The target was a GIY-YIG domain-containing protein from Hyphomicrobiales.

Target sequence: MNAWVYILASRPDGALFVGTAEDLVGRVYHHRARVPAGFSLGHAMQRLVWYAAFDRVEAAMAFARDLRRRHRHAKVRIIEAMNPDWDDLYPEVT

Starting nanobody, numbered sequentially along the chain: EVQLVESGGGLVQAGDSLRLSCTASGRTLYKATVAWFRQAPGKEREFVSVINELLGYTDYADSVRGRFSISADSAKNTVYLQMNSLKPEDTAVYYCAVSPSSLFSGQRTPNAYPHWGQGTQVTVSS

Here is the predicted structure of the unmutated complex.
Amino acid sequence: MNAWVYILASRPDGALFVGTAEDLVGRVYHHRARVPAGFSLGHAMQRLVWYAAFDRVEAAMAFARDLRRRHRHAKVRIIEAMNPDWDDLYPEVT
Amino acid sequence: EVQLVESGGGLVQAGDSLRLSCTASGRTLYKATVAWFRQAPGKEREFVSVINELLGYTDYADSVRGRFSISADSAKNTVYLQMNSLKPEDTAVYYCAVSPSSLFSGQRTPNAYPHWGQGTQVTVSS
């Protein structure tokens, strides 16, 4: 059974959101289709800038919890190793 | 082109420790997913441990959790498996396997890894 950890951004120097999902595409679609309270901007927290699949739900949840505690620069390092240009990765997962 | 050299295997007594090394050339291990697998005679290859240093991610098979510890030294492009409190059931050929990308799904599955070392024998006597 797969689970996902993902990072959304509004822009490269913008806010970062770390989430988990069993259905990555569906979860990110909801973020993109709606502007949740607190994510108010014309282009909302919509850019999928990083993601990873995990073999176990517990592993994904533990990694996400640890990732949320890290400083921004550590999250940026992870993002840029996979996605140096901060492209929106959502098209490649759909 | 990734080349992997394993070392550190040997014959030890139950309760002893060993440290295995896997040194890579041709590609940095820092961003790679690096796993140890083992295969005992007459058994299938089984997952032991995995590390991705960039992500700060490690995992272990339940049979070795608490006894084995995986670590990396990026300066030496080397991953280590510290094996403590060894048991006869740990006897196997130990293989280092590497995926050069972030491999998060199938980390425990041998088929997910394109690059393998030749293996190093660990034998634990009763």

Every structure and every change in binding here was predicted by computation, and none was measured.

## Design 1: F104P

We begin in the binder's CDR3 with F104P, whose predicted effect was positive. The starting nanobody could not be placed reliably on the target, whereas the new proline lightly brushed target A53. So faint a contact explains little, though proline may have helped by restricting the loop's shape. This design became the template, the running best on which substitutions were made.

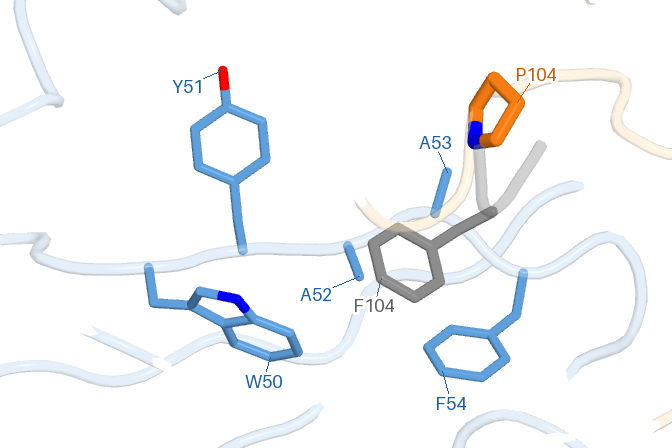
F104P beside target W50 to F54, with the old side chain in gray, the new one in orange and target residues in blue. Dashes in these pictures mark polar contacts in a single prediction; the text counts only contacts that most of the models share.

## Design 2: L55Y

In CDR2, L55Y had a strongly negative predicted effect. The leucine had nestled against target W50, F63 and I78, while its backbone hydrogen-bonded to target R70. With tyrosine, no dependable binding arrangement emerged. That hydrophobic cluster probably suited a compact, nonpolar side chain better than a ring with a hydroxyl. The template kept leucine.

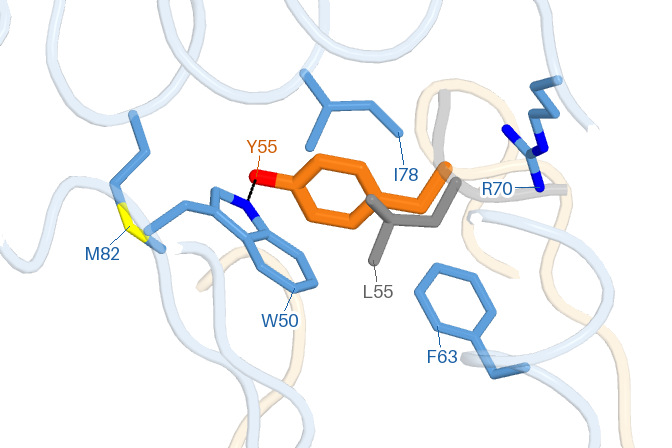
L55Y among target W50, F63, R70, I78 and M82.

## Design 3: S105I

For S105I in CDR3, the predicted effect was positive, and isoleucine was carried forward. Serine had hydrogen-bonded to target N2. Isoleucine instead rested against target F54 and formed backbone-to-backbone hydrogen bonds with target A53 and D55. Its branched side chain favors an extended backbone, which may have helped it lie along the target's strand.

Elsewhere, binder P104 settled onto target A53, and binder L54 moved from target R77 to A81. Binder K31 lost its packing against A81, and binder R65 left the like-charged target R56.

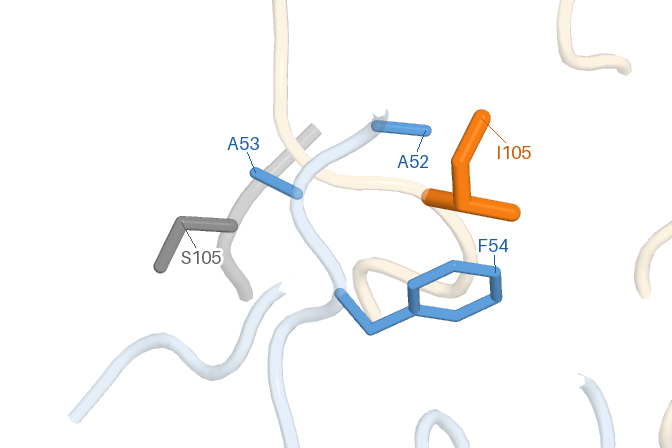
S105I near target A52, A53 and F54, with the old binder laid onto the new pose.

## Design 4: D59W

Back in CDR2, D59W was strongly negative in its predicted effect and was dropped. The aspartate had formed a salt bridge with target R56. Tryptophan replaced that charge with a bulky ring, and the binder's position became uncertain. From this design alone, we could blame either the lost charge or the added size.

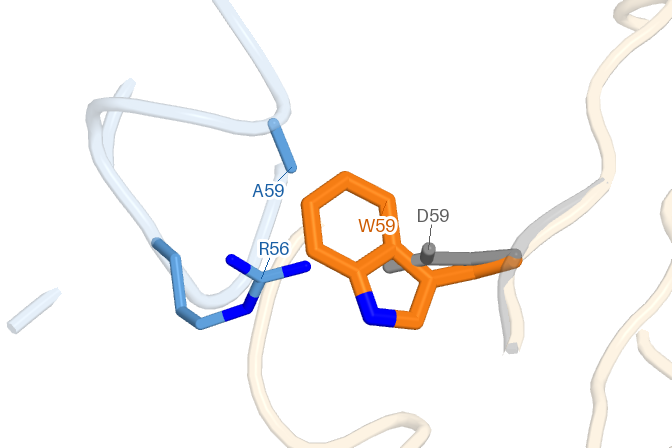
D59W laid onto the template's pose, near target R56 and A59.

## Design 5: D59Q

What about D59Q? The predicted effect was again strongly negative, and the binder had no reliable placement. Glutamine is polar and much smaller than tryptophan, but it cannot form a salt bridge either. Together, the two designs suggested that the negative charge facing target R56 mattered. Aspartate stayed.

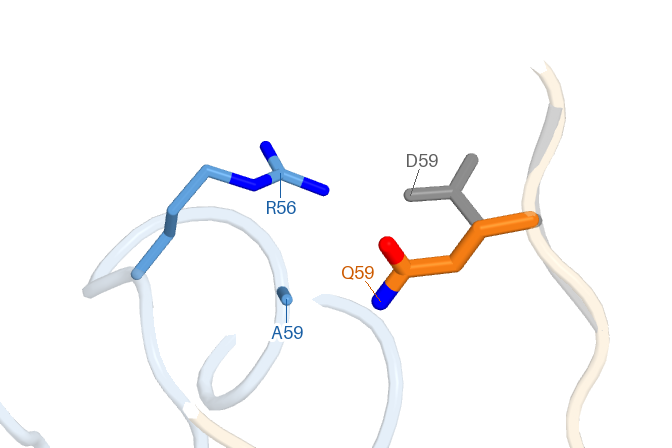
D59Q superimposed on the template's pose, beside target R56 and A59.

## Design 6: Y57I

Y57I, also in CDR2, produced a large negative predicted effect. The tyrosine had leaned against target F54 and F63, and with isoleucine the complex could not be modelled with confidence. Being hydrophobic was apparently not enough: those phenylalanines may have needed the reach and flat face of another ring. The template was unchanged.

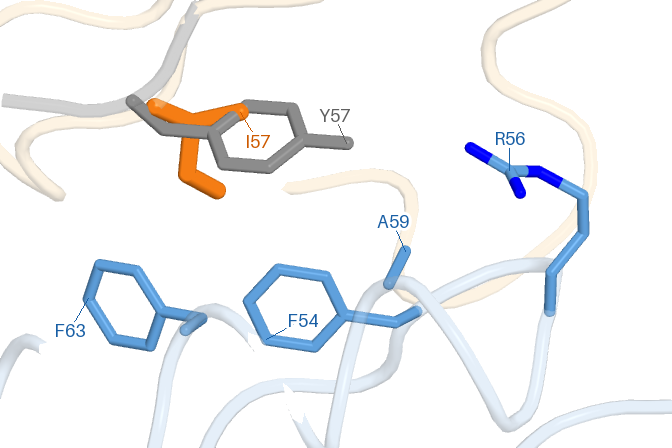
Y57I laid onto the template's pose, with target F54, R56, A59 and F63.

## Design 7: R108W

The predicted effect of R108W, in CDR3, was strongly negative. Binder R108 had sat close to target R56, and you might expect that removing one of two like charges would help. Yet tryptophan left the binder without a well-defined position. The contacts did not explain this, although the large ring may have been hard to accommodate. Arginine was retained.

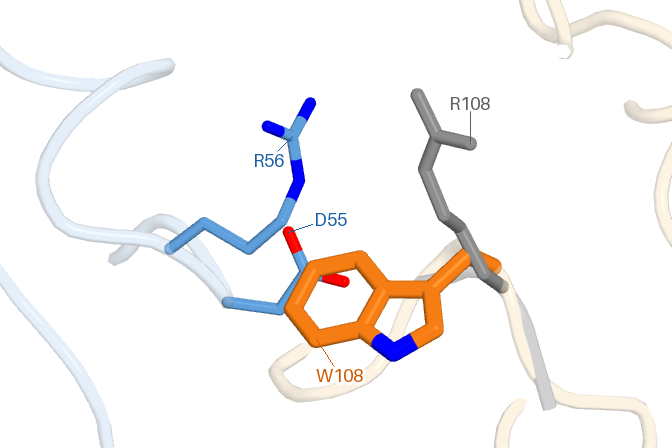
R108W superimposed on the template's pose, near target D55 and R56.

## Design 8: L55Q

Returning to CDR2, L55Q gave a strongly negative predicted effect and was set aside. Glutamine is close to leucine in size, but it offered a polar amide where leucine had met target W50, F63 and I78, and no trustworthy arrangement was found. Both replacements here added a polar group, which suggested that this patch preferred pure hydrocarbon.

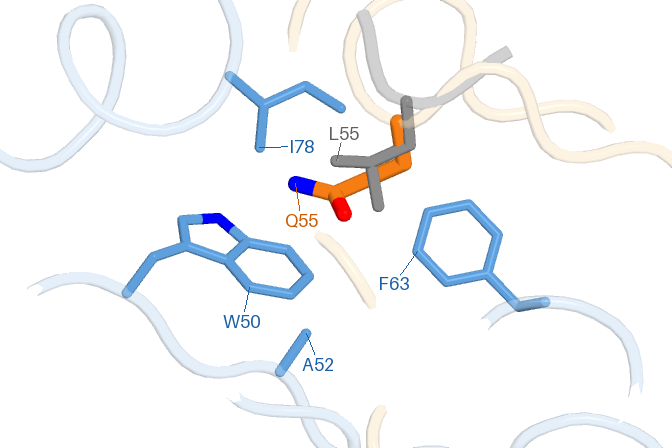
L55Q laid onto the template's pose, among target W50, A52, F63 and I78.

## Design 9: Y30L

Over in CDR1, Y30L was essentially neutral in its predicted effect. The tyrosine had only grazed target R77, and leucine made no lasting contact with the target. There seemed to be little to lose at this edge of the interface. The template kept Y30.

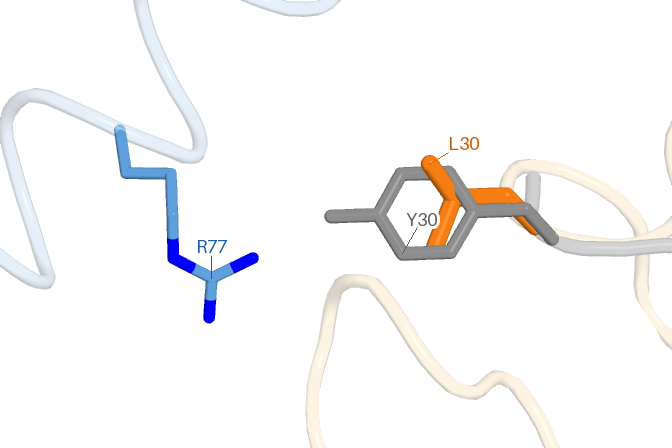
Y30L beside target R77.

## Design 10: R108Y

With R108Y, the predicted effect was strongly negative. Locally, tyrosine looked attractive: it removed the like-charge pairing, lay against target D55 and R56, and hydrogen-bonded to R56. Binder L103 also gained contact with target F54.

But look at the cost. Binder L54 lost its packing against target A81, while target A53 lost both the packing of binder P104 and the backbone hydrogen bond from binder I105. As with tryptophan, a ring here probably disturbed the wider fit. The template kept arginine.

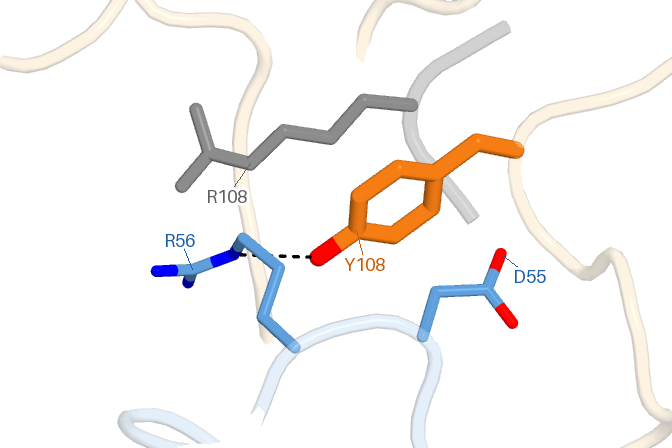
R108Y next to target D55 and R56.

## Design 11: Y57R

Y57R had a large negative predicted effect, so tyrosine remained. Where the tyrosine had met target F54 and F63, arginine offered length and a positive charge, and the binder's placement became unreliable. With isoleucine also disfavored, the likeliest reading was that this site preferred an aromatic ring.

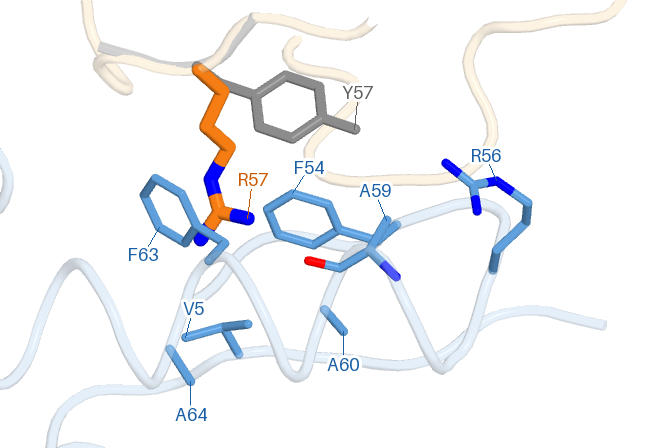
Y57R laid onto the template's pose, with target residues including F54, R56, A59 and F63.

## Design 12: G106I

G106I, in CDR3, brought a positive predicted effect and entered the template. Glycine had only skimmed target D55. The new isoleucine took over the role of binder I105, lying against target F54 and pairing its backbone with those of target A53 and D55.

Notice how the loop's alignment shifted. I105 gave up F54 and its bond to A53. Binder P104 moved its packing from target A53 to A52 and gained a backbone hydrogen bond with A53, while binder L103 reached target Y51. This longer pairing along the target's strand plausibly accounted for the gain.

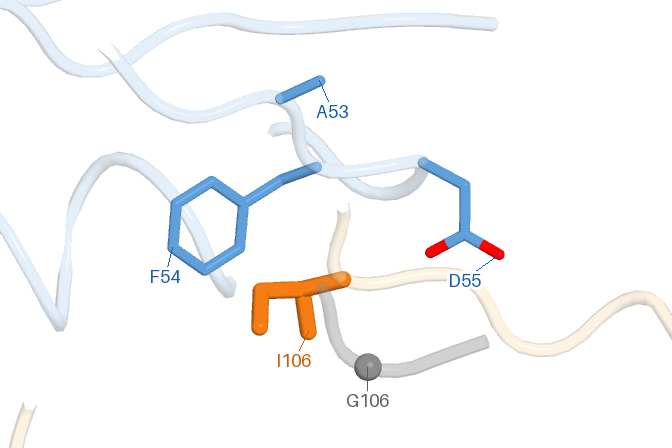
G106I alongside target A53, F54 and D55.

## Design 13: I105R

Next came I105R, with no appreciable predicted effect. In the realigned loop, I105 had only a glancing contact with target A53, and arginine merely brushed target N2 and A53. The position had apparently become tolerant once its neighbor took over the packing. Isoleucine stayed in the template.

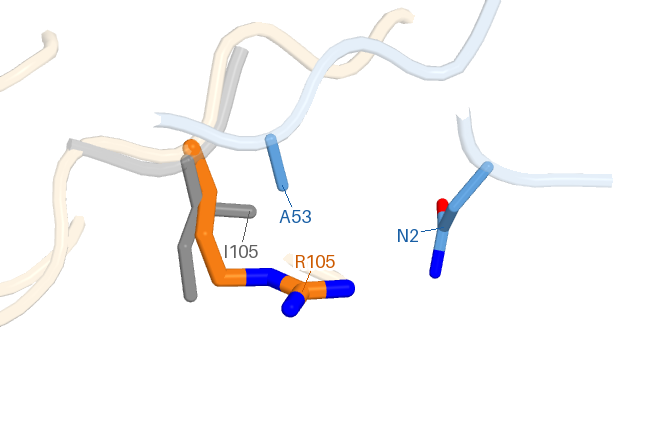
I105R near target N2 and A53.

## Design 14: Q107S

The predicted effect of Q107S was positive, making this design the new template. Glutamine had rested against target D55. Serine kept that contact and added a hydrogen bond to the same residue. A hydroxyl is a good partner for aspartate, and the short side chain may have presented it with less flexibility to surrender.

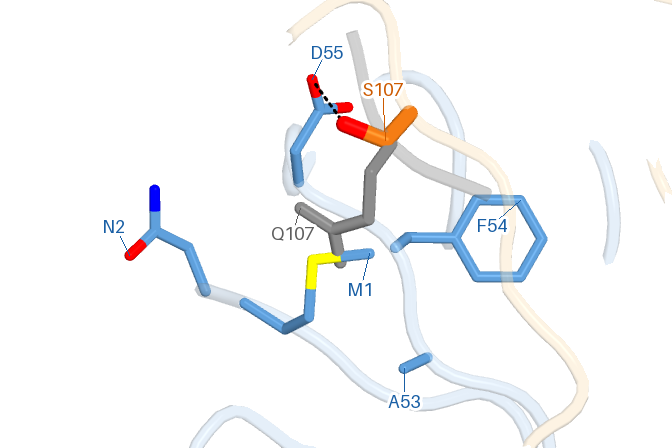
Q107S with target M1, N2, A53, F54 and D55.

## Design 15: R108E

R108E reversed a charge, and its predicted effect was neutral. Both arginine and glutamate lay against target R56 and hydrogen-bonded through their backbone to target D55. Glutamate also turned the like-charge pairing into a salt bridge, to no evident benefit. Set beside the aromatic substitutions, this suggested that a flexible side chain mattered more than the sign of its charge. R108 was kept.

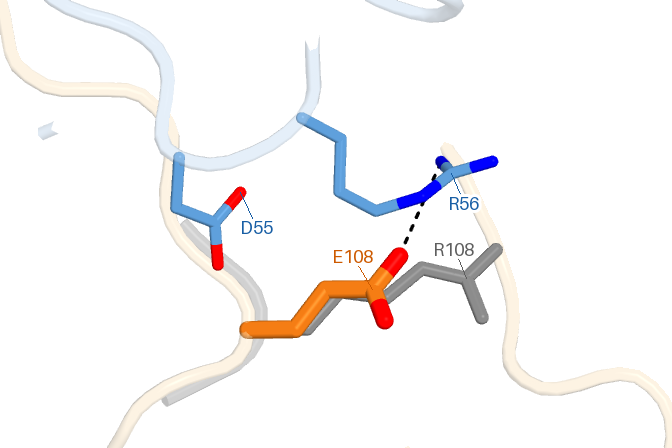
R108E beside target D55 and R56.

## Design 16: T109S

Further along CDR3, T109S made no real difference to predicted binding. Threonine and serine each made only marginal contact with target D55, so the methyl group that distinguishes them seemed to contribute little. The template stayed as it was.

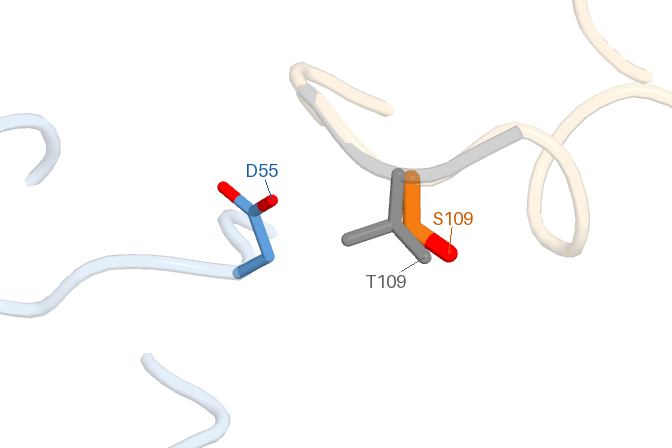
T109S near target D55.

## Design 17: I106G

I106G restored the original glycine, and the predicted effect was strongly negative. Position 106 lost its backbone pairing and its hold on target F54, keeping just a faint contact with target D55. Binder I105 returned to F54 and bonded again with target A53. Meanwhile, binder P104 lost its packing against target A52 and its bond to A53, and binder S107 no longer packed against D55. This supported the idea that I106 held the loop in register, and it was retained.

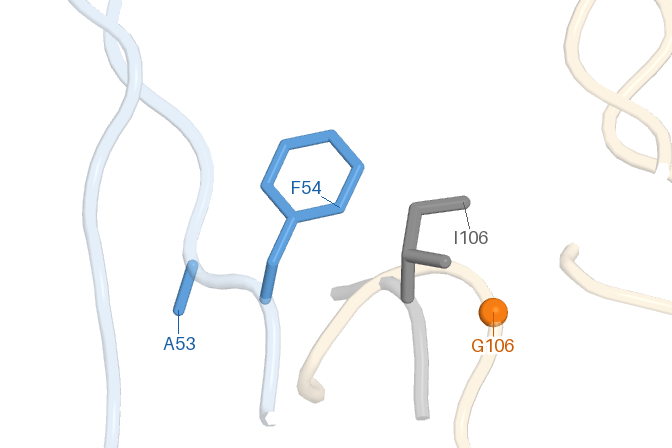
I106G next to target A53 and F54.

## Design 18: K31V

In CDR1, the predicted effect of K31V was about neutral. Lysine had lain against target A81 and hydrogen-bonded to its backbone, whereas valine scarcely reached it. Those lost contacts apparently counted for little, perhaps because holding a long, flexible lysine in place has its own cost. The substitution was not carried forward.

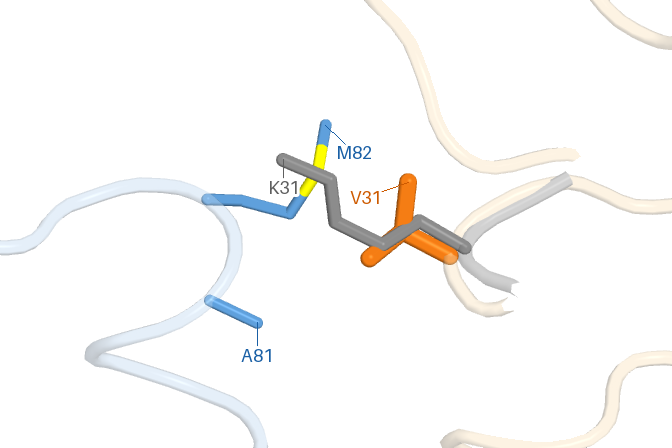
K31V beside target A81 and M82.

## Design 19: T109N

For T109N, the predicted effect was negligible. Asparagine, like threonine, only grazed target D55. Taken with the serine design, this suggested that small polar residues were interchangeable here. Threonine remained.

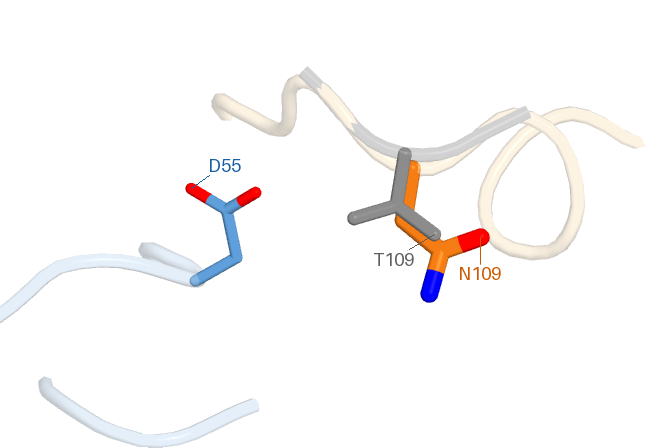
T109N next to target D55.

## What the predictions favored

The best design overall was design 14, carrying F104P, S105I, G106I and Q107S. Relative to the start, their combined predicted effect was strongly positive, and the interface was modelled with confidence.

Its sequence: EVQLVESGGGLVQAGDSLRLSCTASGRTLYKATVAWFRQAPGKEREFVSVINELLGYTDYADSVRGRFSISADSAKNTVYLQMNSLKPEDTAVYYCAVSPSSLPIISRTPNAYPHWGQGTQVTVSS

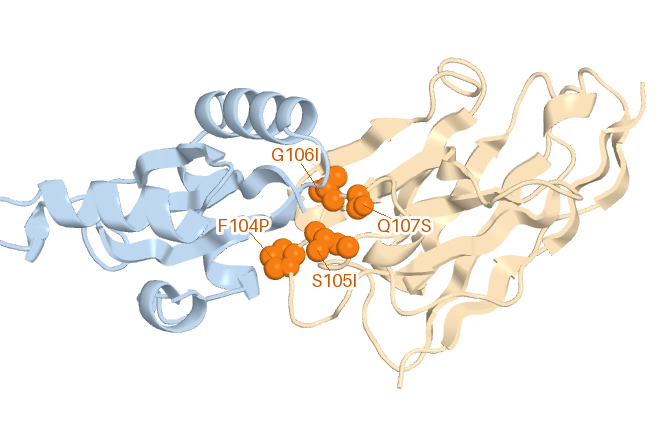
The whole final complex, with the target in pale blue, the binder in pale orange and the side chains that differ from the start as orange spheres.

So what did this target want? The predictions favored a CDR3 running along the target from Y51 to D55. Binder L103 met target Y51, and a proline at binder position 104 lay against target A52 and M82 while pairing its backbone with A53. At 106, a branched, hydrophobic isoleucine covered target F54 and continued the backbone pairing. At 107, a small serine hydrogen-bonded to target D55.

In CDR2, they favored the chemistry already present: a nonpolar leucine at 55 for target W50, F63 and I78, an aromatic tyrosine at 57 for target F63, and a negatively charged aspartate at 59 for target R56. Binder positions 30, 31 and 109 tolerated the substitutions tried, as did 105 once I106 was in place, and 108 accepted a flexible side chain of either charge.

The changes to avoid in the binder, by these predictions, were adding polar groups at 55, removing the ring at 57, neutralizing 59, leaving glycine at 106 and placing an aromatic ring at 108.